# Shaping a nanobody against a fish J domain protein

The target is a J domain-containing protein from a ray-finned fish (Actinopterygii), possibly just one domain of it. The site is a largely helical surface with an adjoining loop.

Target sequence: MVSEPLYKSKTGYYEILDVVPGATQAQIKTAYYKQSFIYHPDRNAGSDAATVRFSEINEAYTVLGNKALRRKYDRGCG

The starting binder is a 115-residue nanobody: QVQLVESGGGLVQAGGSLRLSCAASGFEDPIGYMYWYRQAPGKEREWVAAISDDEREIEYADSVKGRFTISRDNAKNTVYLQMNSLKPEDTAVYYCYVHDLKDYWGQGTQVTVSA

Computed backbone of the complex, before any changes:
């Protein structure tokens, strides 16, 4: 399955983590942990949909959890 | 360097109790959700309990509800599992687990419950 890169949208990663674009780094971290728990493959019987979502959550946090990468992401969206 | 170190396992008679601990180090504070898993001989590793970073969300596998209690001490970066009314079916290696971009596992601690 091929999907459009979410990091090109200002709200893509924020929507994945279920946080507002103005969220603090602490709020992003808390949201990441919660979303990771909700979609953890072990809690979802290994469903393909949950596993894809879990991967998206980790990608989102790789960017939004890093101040420098977040700044670049926010500027690229425009 | 990230470490998870379990302790408190041992041999106990059915109906007895044990308290497991897992000390975490090397993570940025606060450590996220902390989990207990277990693996019995010849079986797949299974989730047992989880507790959120702020301690407000706590969940248990059905097989341990009412008998096991998870708690954490964030000042010590330690998660606990109080295991009461132990059964032979609870015999397993118990693992501490954290997910923070990667999966982090402890070495495990053996719990053996004799009839």
């Amino acid at each position: 399955m091929v999907s459009e890169p979410l990091y090109k949208s200002k709200t893509g990663y924020y929507e994945i983590l279920d946080v507002v674009p103005g969220a603090t780094q602490a709020q992003i971290k808390t949201a990441y942990y919660k979303q990771s728990f909700i979609y953890h493959p072990d809690r979802n019987a290994g469903s393909d949909a949950a596993t894809v979502r879990f991967s998206e959550i980790n990608e989102a946090y790789t960017v939004l959890g890093n101040k420098a990468l977040r700044r670049k992401y926010d500027r690229g969206c425009g | 360097q990230v470490q998870l170190v379990e302790s408190g396992g041992g041999l106990v008679q059915a109906g007895g109790s044990l308290r497991l601990s897992c000390a975490a180090s090397g993570f940025e504070d606060p450590i996220g959700y902390m989990y207990w898993y277990r693996q019995a001989p010849g079986k797949e590793r299974e989730w047992v309990a989880a507790i959120s970073d702020d301690e407000r969300e706590i969940e248990y596998a059905d097989s341990v509800k009412g008998r096991f209690t998870i708690s954490r001490d964030n000042a010590k970066n330690t998660v606990y599992l109080q295991m009461n009314s132990l059964k032979p079916e609870d015999t397993a290696v118990y693992y501490c687990y954290v997910h923070d971009l990667k999966d982090y596992w402890g070495q495990g601690t053996q719990v053996t419950v004799s009839a």

Residues are numbered sequentially along each chain, not by an antibody scheme. All structures here are models, and every effect on binding is predicted from them rather than measured. Each design is built on and compared with the reference, the best design so far. Substitutions always refer to the binder.

## The binder's loops on the helical face

G32F/E57D/H99F/K102N ranks far worse than the starting design, and the model cannot place it reliably. Binder H99 had hydrogen-bonded to target Y32 and N58, which a phenylalanine side chain cannot do. Shortening binder E57 may also strain its salt bridge to target K34.

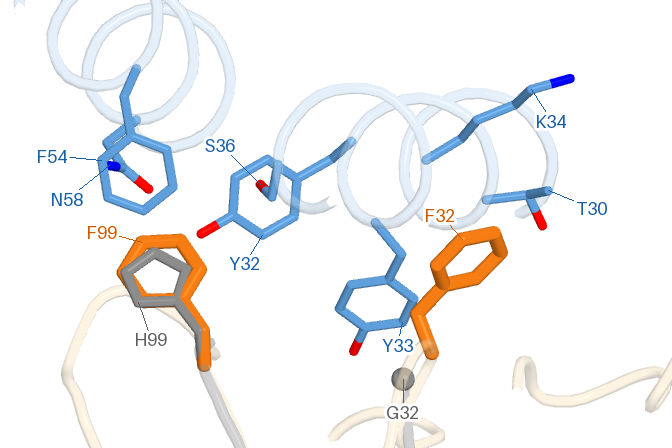
H99F and G32F laid onto the reference pose near target Y32, Y33 and N58, with old side chains gray, new ones orange and target residues blue. The close-ups each come from a single predicted structure, whose polar contacts are dashed; the text goes by what most predictions agree on, which may be fewer bonds.

With Y35D/Y97Q/D100G/L101S, the modelled interface deteriorates sharply and has no dependable pose. The original residues met target F37, H40, Y33 and Y61, respectively. Their smaller replacements probably give up too much of that surface.

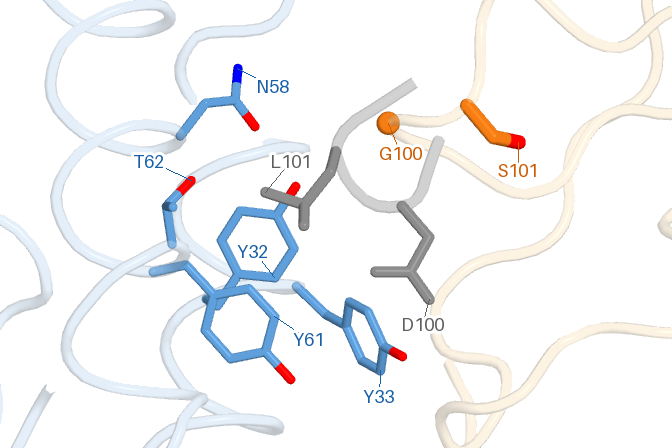
L101S and D100G laid onto the reference pose near target Y32, Y33 and Y61.

D29E/G32P ranks better and becomes the reference. Binder G32 only grazed target Y33, whereas proline rests against it and may also stiffen CDR1. The backbone hydrogen bond to target K29 passes from binder position 29 to E28, and binder P30 gains contact with target A26 and K29, although binder L101 loses its packing against target N58.

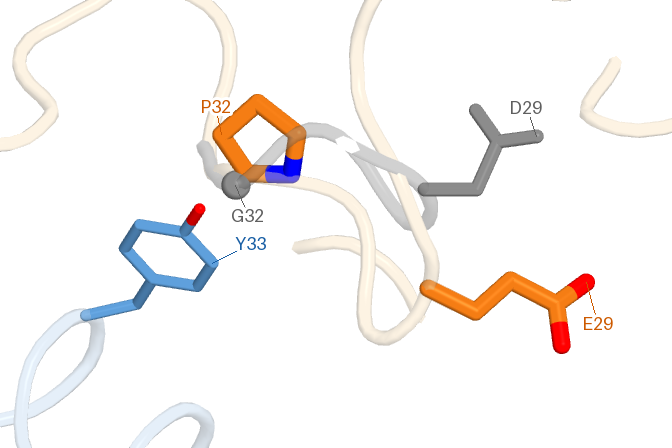
G32P and D29E, with target Y33.

The modelled interaction gets much weaker with I31V/Y35F/A50I/Y97G, leaving the pose uncertain. Glycine removes the side chain that hydrogen-bonded to target H40, and isoleucine may crowd target F37, where binder A50 fitted.

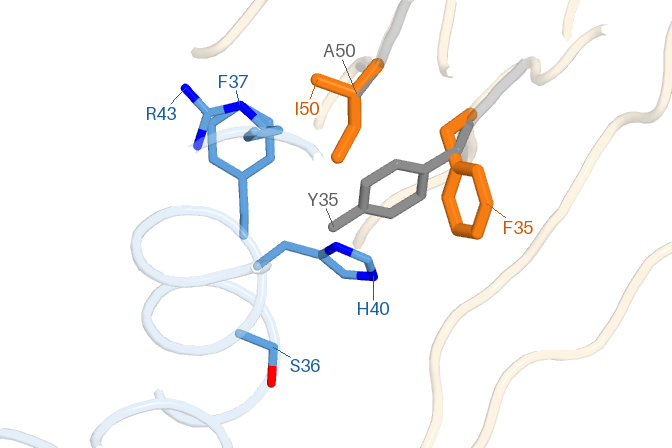
Y35F and A50I laid onto the reference pose near target F37 and H40.

P32M/Y35F/A50L/Y97H also ranks far worse, with no trustworthy placement. It exchanges the proline against target Y33 for a flexible chain and again enlarges binder A50. Histidine at 97 can form hydrogen bonds, but may not reach target H40 as tyrosine did.

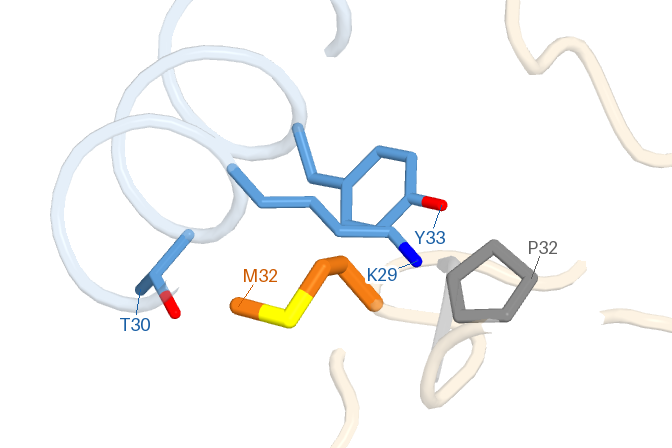
P32M laid onto the reference pose near target K29, T30 and Y33.

## CDR contacts around target Y33 and Y61

P32M/L101S makes the modelled interface deteriorate greatly, and its pose is unresolved. Serine could keep the backbone hydrogen bond from binder 101 to target Y32, but offers little to replace leucine's nonpolar contact with target Y61. The loss of proline may contribute too.

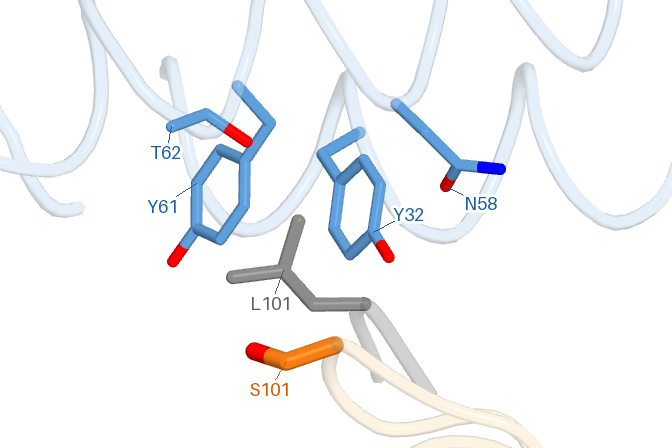
L101S, with target Y32, N58 and Y61.

For Y33N/D53W/E57L/D100M, the modelled interaction gets stronger, and this design becomes the reference. Binder N33 gives up tyrosine's contact with target K34, but hydrogen-bonds to the backbone of target Y33 while still touching that residue and F37. Binder W53 covers target T30, Y33 and K34, where aspartate had no steady contact, and binder L57 keeps the contact with target F37.

Binder M100 trades a hydrogen bond to target Y33 for packing among target Y32, Y33 and Y61. Nearby, binder E28 now forms a salt bridge with target K29. Nonpolar side chains plausibly suit this aromatic surface better than acids, though no single substitution can take the credit.

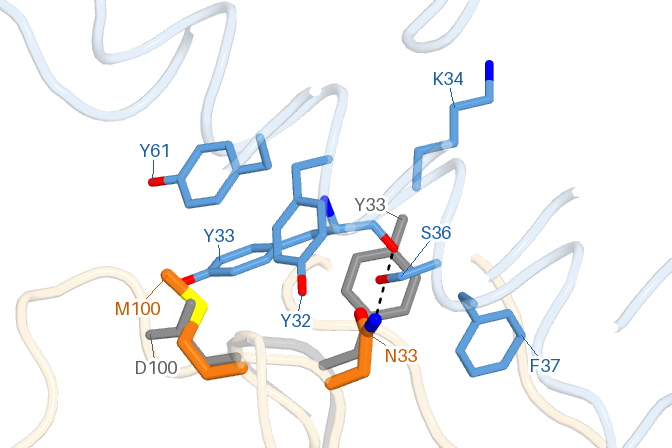
Y33N and D100M, with target Y32, Y33, F37 and Y61.

P30M/P32I/I58F/L101W ranks far worse and yields no reliable complex. Both CDR1 prolines had engaged target Y33, and replacing them may loosen the loop. Tryptophan might also be too large for leucine's place beside target N58 and Y61.

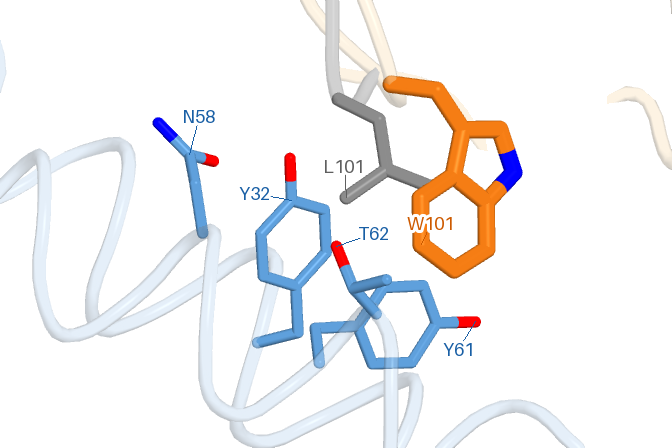
L101W, with target Y32, N58 and Y61.

A large drop in rank follows P30D/P32Y/W53D/L57D, with the pose again in doubt. Besides removing both prolines, it puts charges where binder W53 and L57 lay against target Y33 and F37. Burying carboxylates there is likely to be costly.

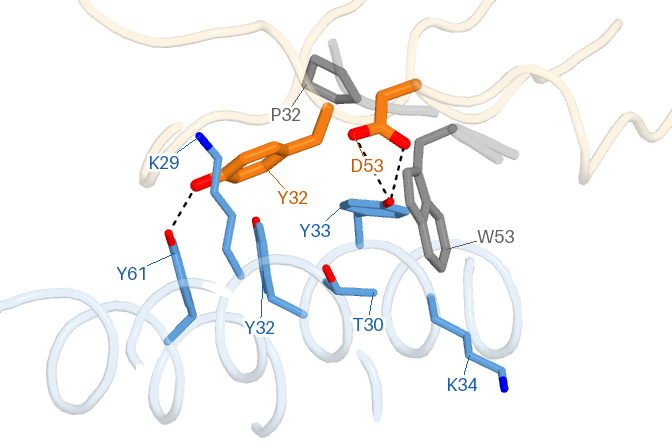
P32Y and W53D, with target T30, Y33 and K34.

## CDR2 and its neighbors

S52E/Y97Q ranks worse. Binder E52 still touches target F37, as serine did, but Q97 loses tyrosine's hydrogen bond and packing with target H40, probably for lack of reach. Binder W53 also slips away from target K34.

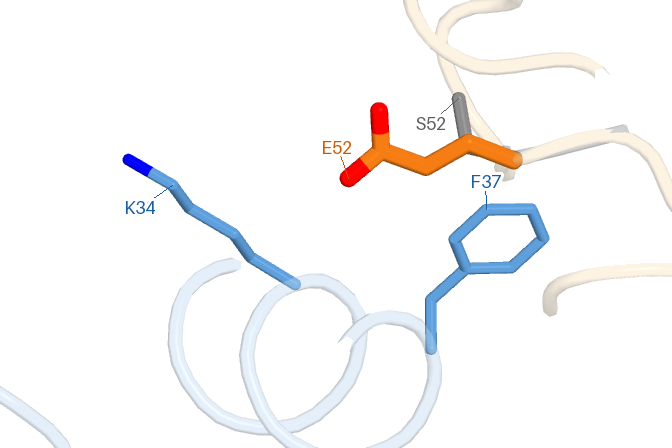
S52E, with target K34 and F37.

Under P32G/W53D/E55G/M100D, the modelled interaction gets much weaker. Binder G32 hardly meets target Y33, and D53 keeps only that residue among tryptophan's partners. Binder D100 regains its hydrogen bond to target Y33 but loses target Y32 and Y61. Binder 55 has no steady contact either way. These reversions support the value of broad packing, although the E28 salt bridge and hydrogen bonds from binder P30 and H99 disappear too.

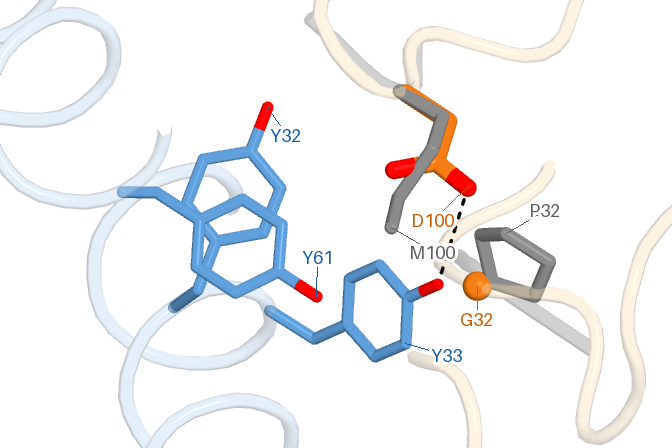
M100D and P32G, with target Y32, Y33 and Y61.

The modelled interface deteriorates severely with Y35H/I51R/S52Y/L57R, and no pose is convincing. Binder I51, S52 and L57 all bordered target F37. Their larger replacements may crowd it, while the arginines add positive charge near target K34 and R43.

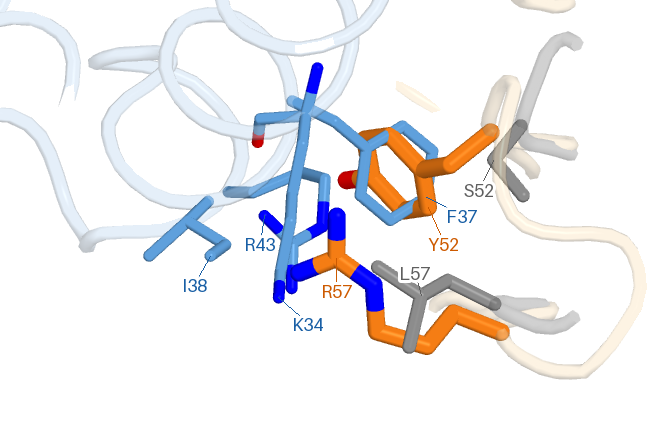
S52Y and L57R laid onto the reference pose near target K34, F37 and R43.

## The target's H40 loop and the adjoining helices

Y35V/L101F leaves the ranking essentially unchanged, so the reference stays. Binder V35 gives up contact with target H40 and just brushes R43, while binder W47 and A50 gain target D42 and R43, respectively. Binder F101 keeps the backbone bond to target Y32 and the contact with Y61, exchanging N58 for T62. The substitutions could each be neutral or could offset one another.

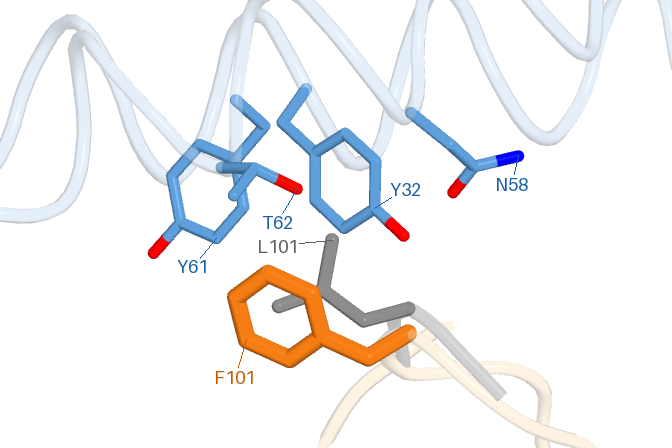
L101F, with target Y32, N58, Y61 and T62.

A50Y/W53I/Y97H/H99L ranks far worse and cannot be placed with confidence. Leucine cannot reproduce the hydrogen bonds from binder H99 to target Y32 and N58. The design also alters the contact with target H40, shrinks binder W53 and adds bulk beside target F37, so the cause is not isolated.

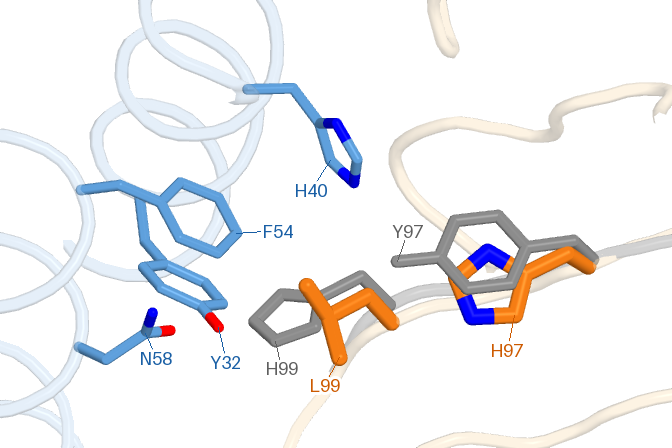
H99L and Y97H laid onto the reference pose near target Y32, H40 and N58.

With Y35S alone, the modelled interface improves, giving a new reference. Tyrosine's contact with target H40 goes, serine only skims target R43, and binder A50 gains packing against R43. Less bulk may let the target loop settle closer, but the contacts do not fully explain the gain, since Y35V/L101F showed similar shifts without one.

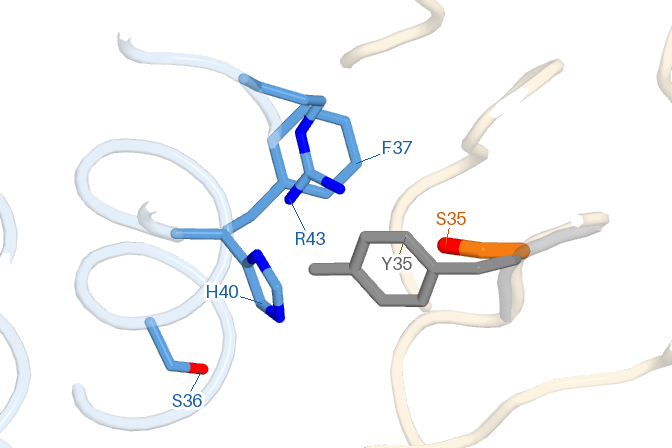
Y35S, with target F37, H40 and R43.

N33P/Y97G makes the modelled interaction far weaker. Proline still lies against target Y33 and F37 but lacks asparagine's hydrogen bond, and glycine abandons target H40. Binder H99 now touches H40 and loses its bonds to target Y32 and N58, while the salt bridge from binder E59 to target R43 breaks.

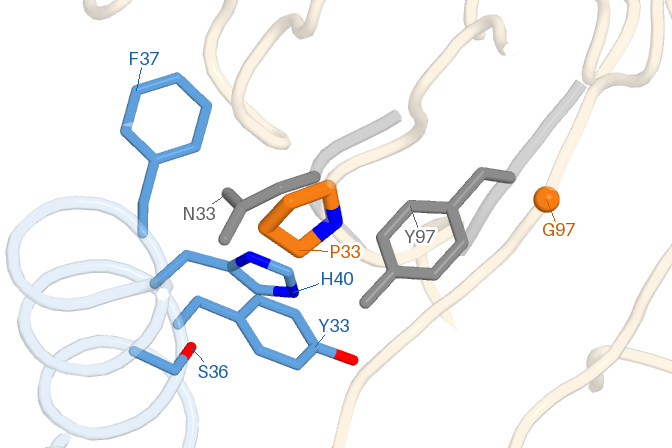
N33P and Y97G, with target Y33, F37 and H40.

## The whole interface

The best design carries D29E/G32P/Y33N/Y35S/D53W/E57L/D100M. It ranks far better than the start, and its predicted interface is confident.

Final sequence: QVQLVESGGGLVQAGGSLRLSCAASGFEEPIPNMSWYRQAPGKEREWVAAISWDERLIEYADSVKGRFTISRDNAKNTVYLQMNSLKPEDTAVYYCYVHMLKDYWGQGTQVTVSA

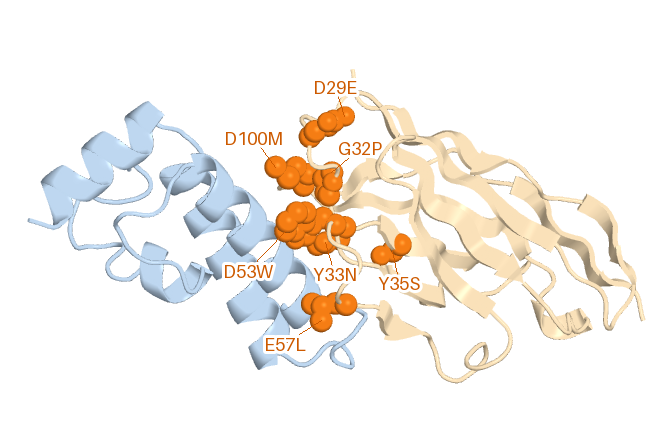
The final complex, with the target pale blue, the binder pale orange and side chains that differ from the start as orange spheres.

The predictions favor a binder that covers the target's aromatic residues Y32, Y33, F37 and Y61 with well-fitted, mostly nonpolar side chains: proline at 32, tryptophan at 53, leucine at 57, methionine at 100, and leucine or perhaps phenylalanine at 101. Binder 35 does best with a small serine.

Specific polar contacts complete the modelled interface. Binder N33 bonds to the backbone of target Y33, Y97 to target H40, H99 to target Y32 and N58, and framework Y37 to target D42. Binder E28 and E59 pair with target K29 and R43.

The predictions disfavor replacing binder P32, Y97 or H99, enlarging A50, putting serine at 101, or placing charges at 53, 57 and 100. These warnings come from combined substitutions, so they are firmer as patterns than as verdicts on any one residue.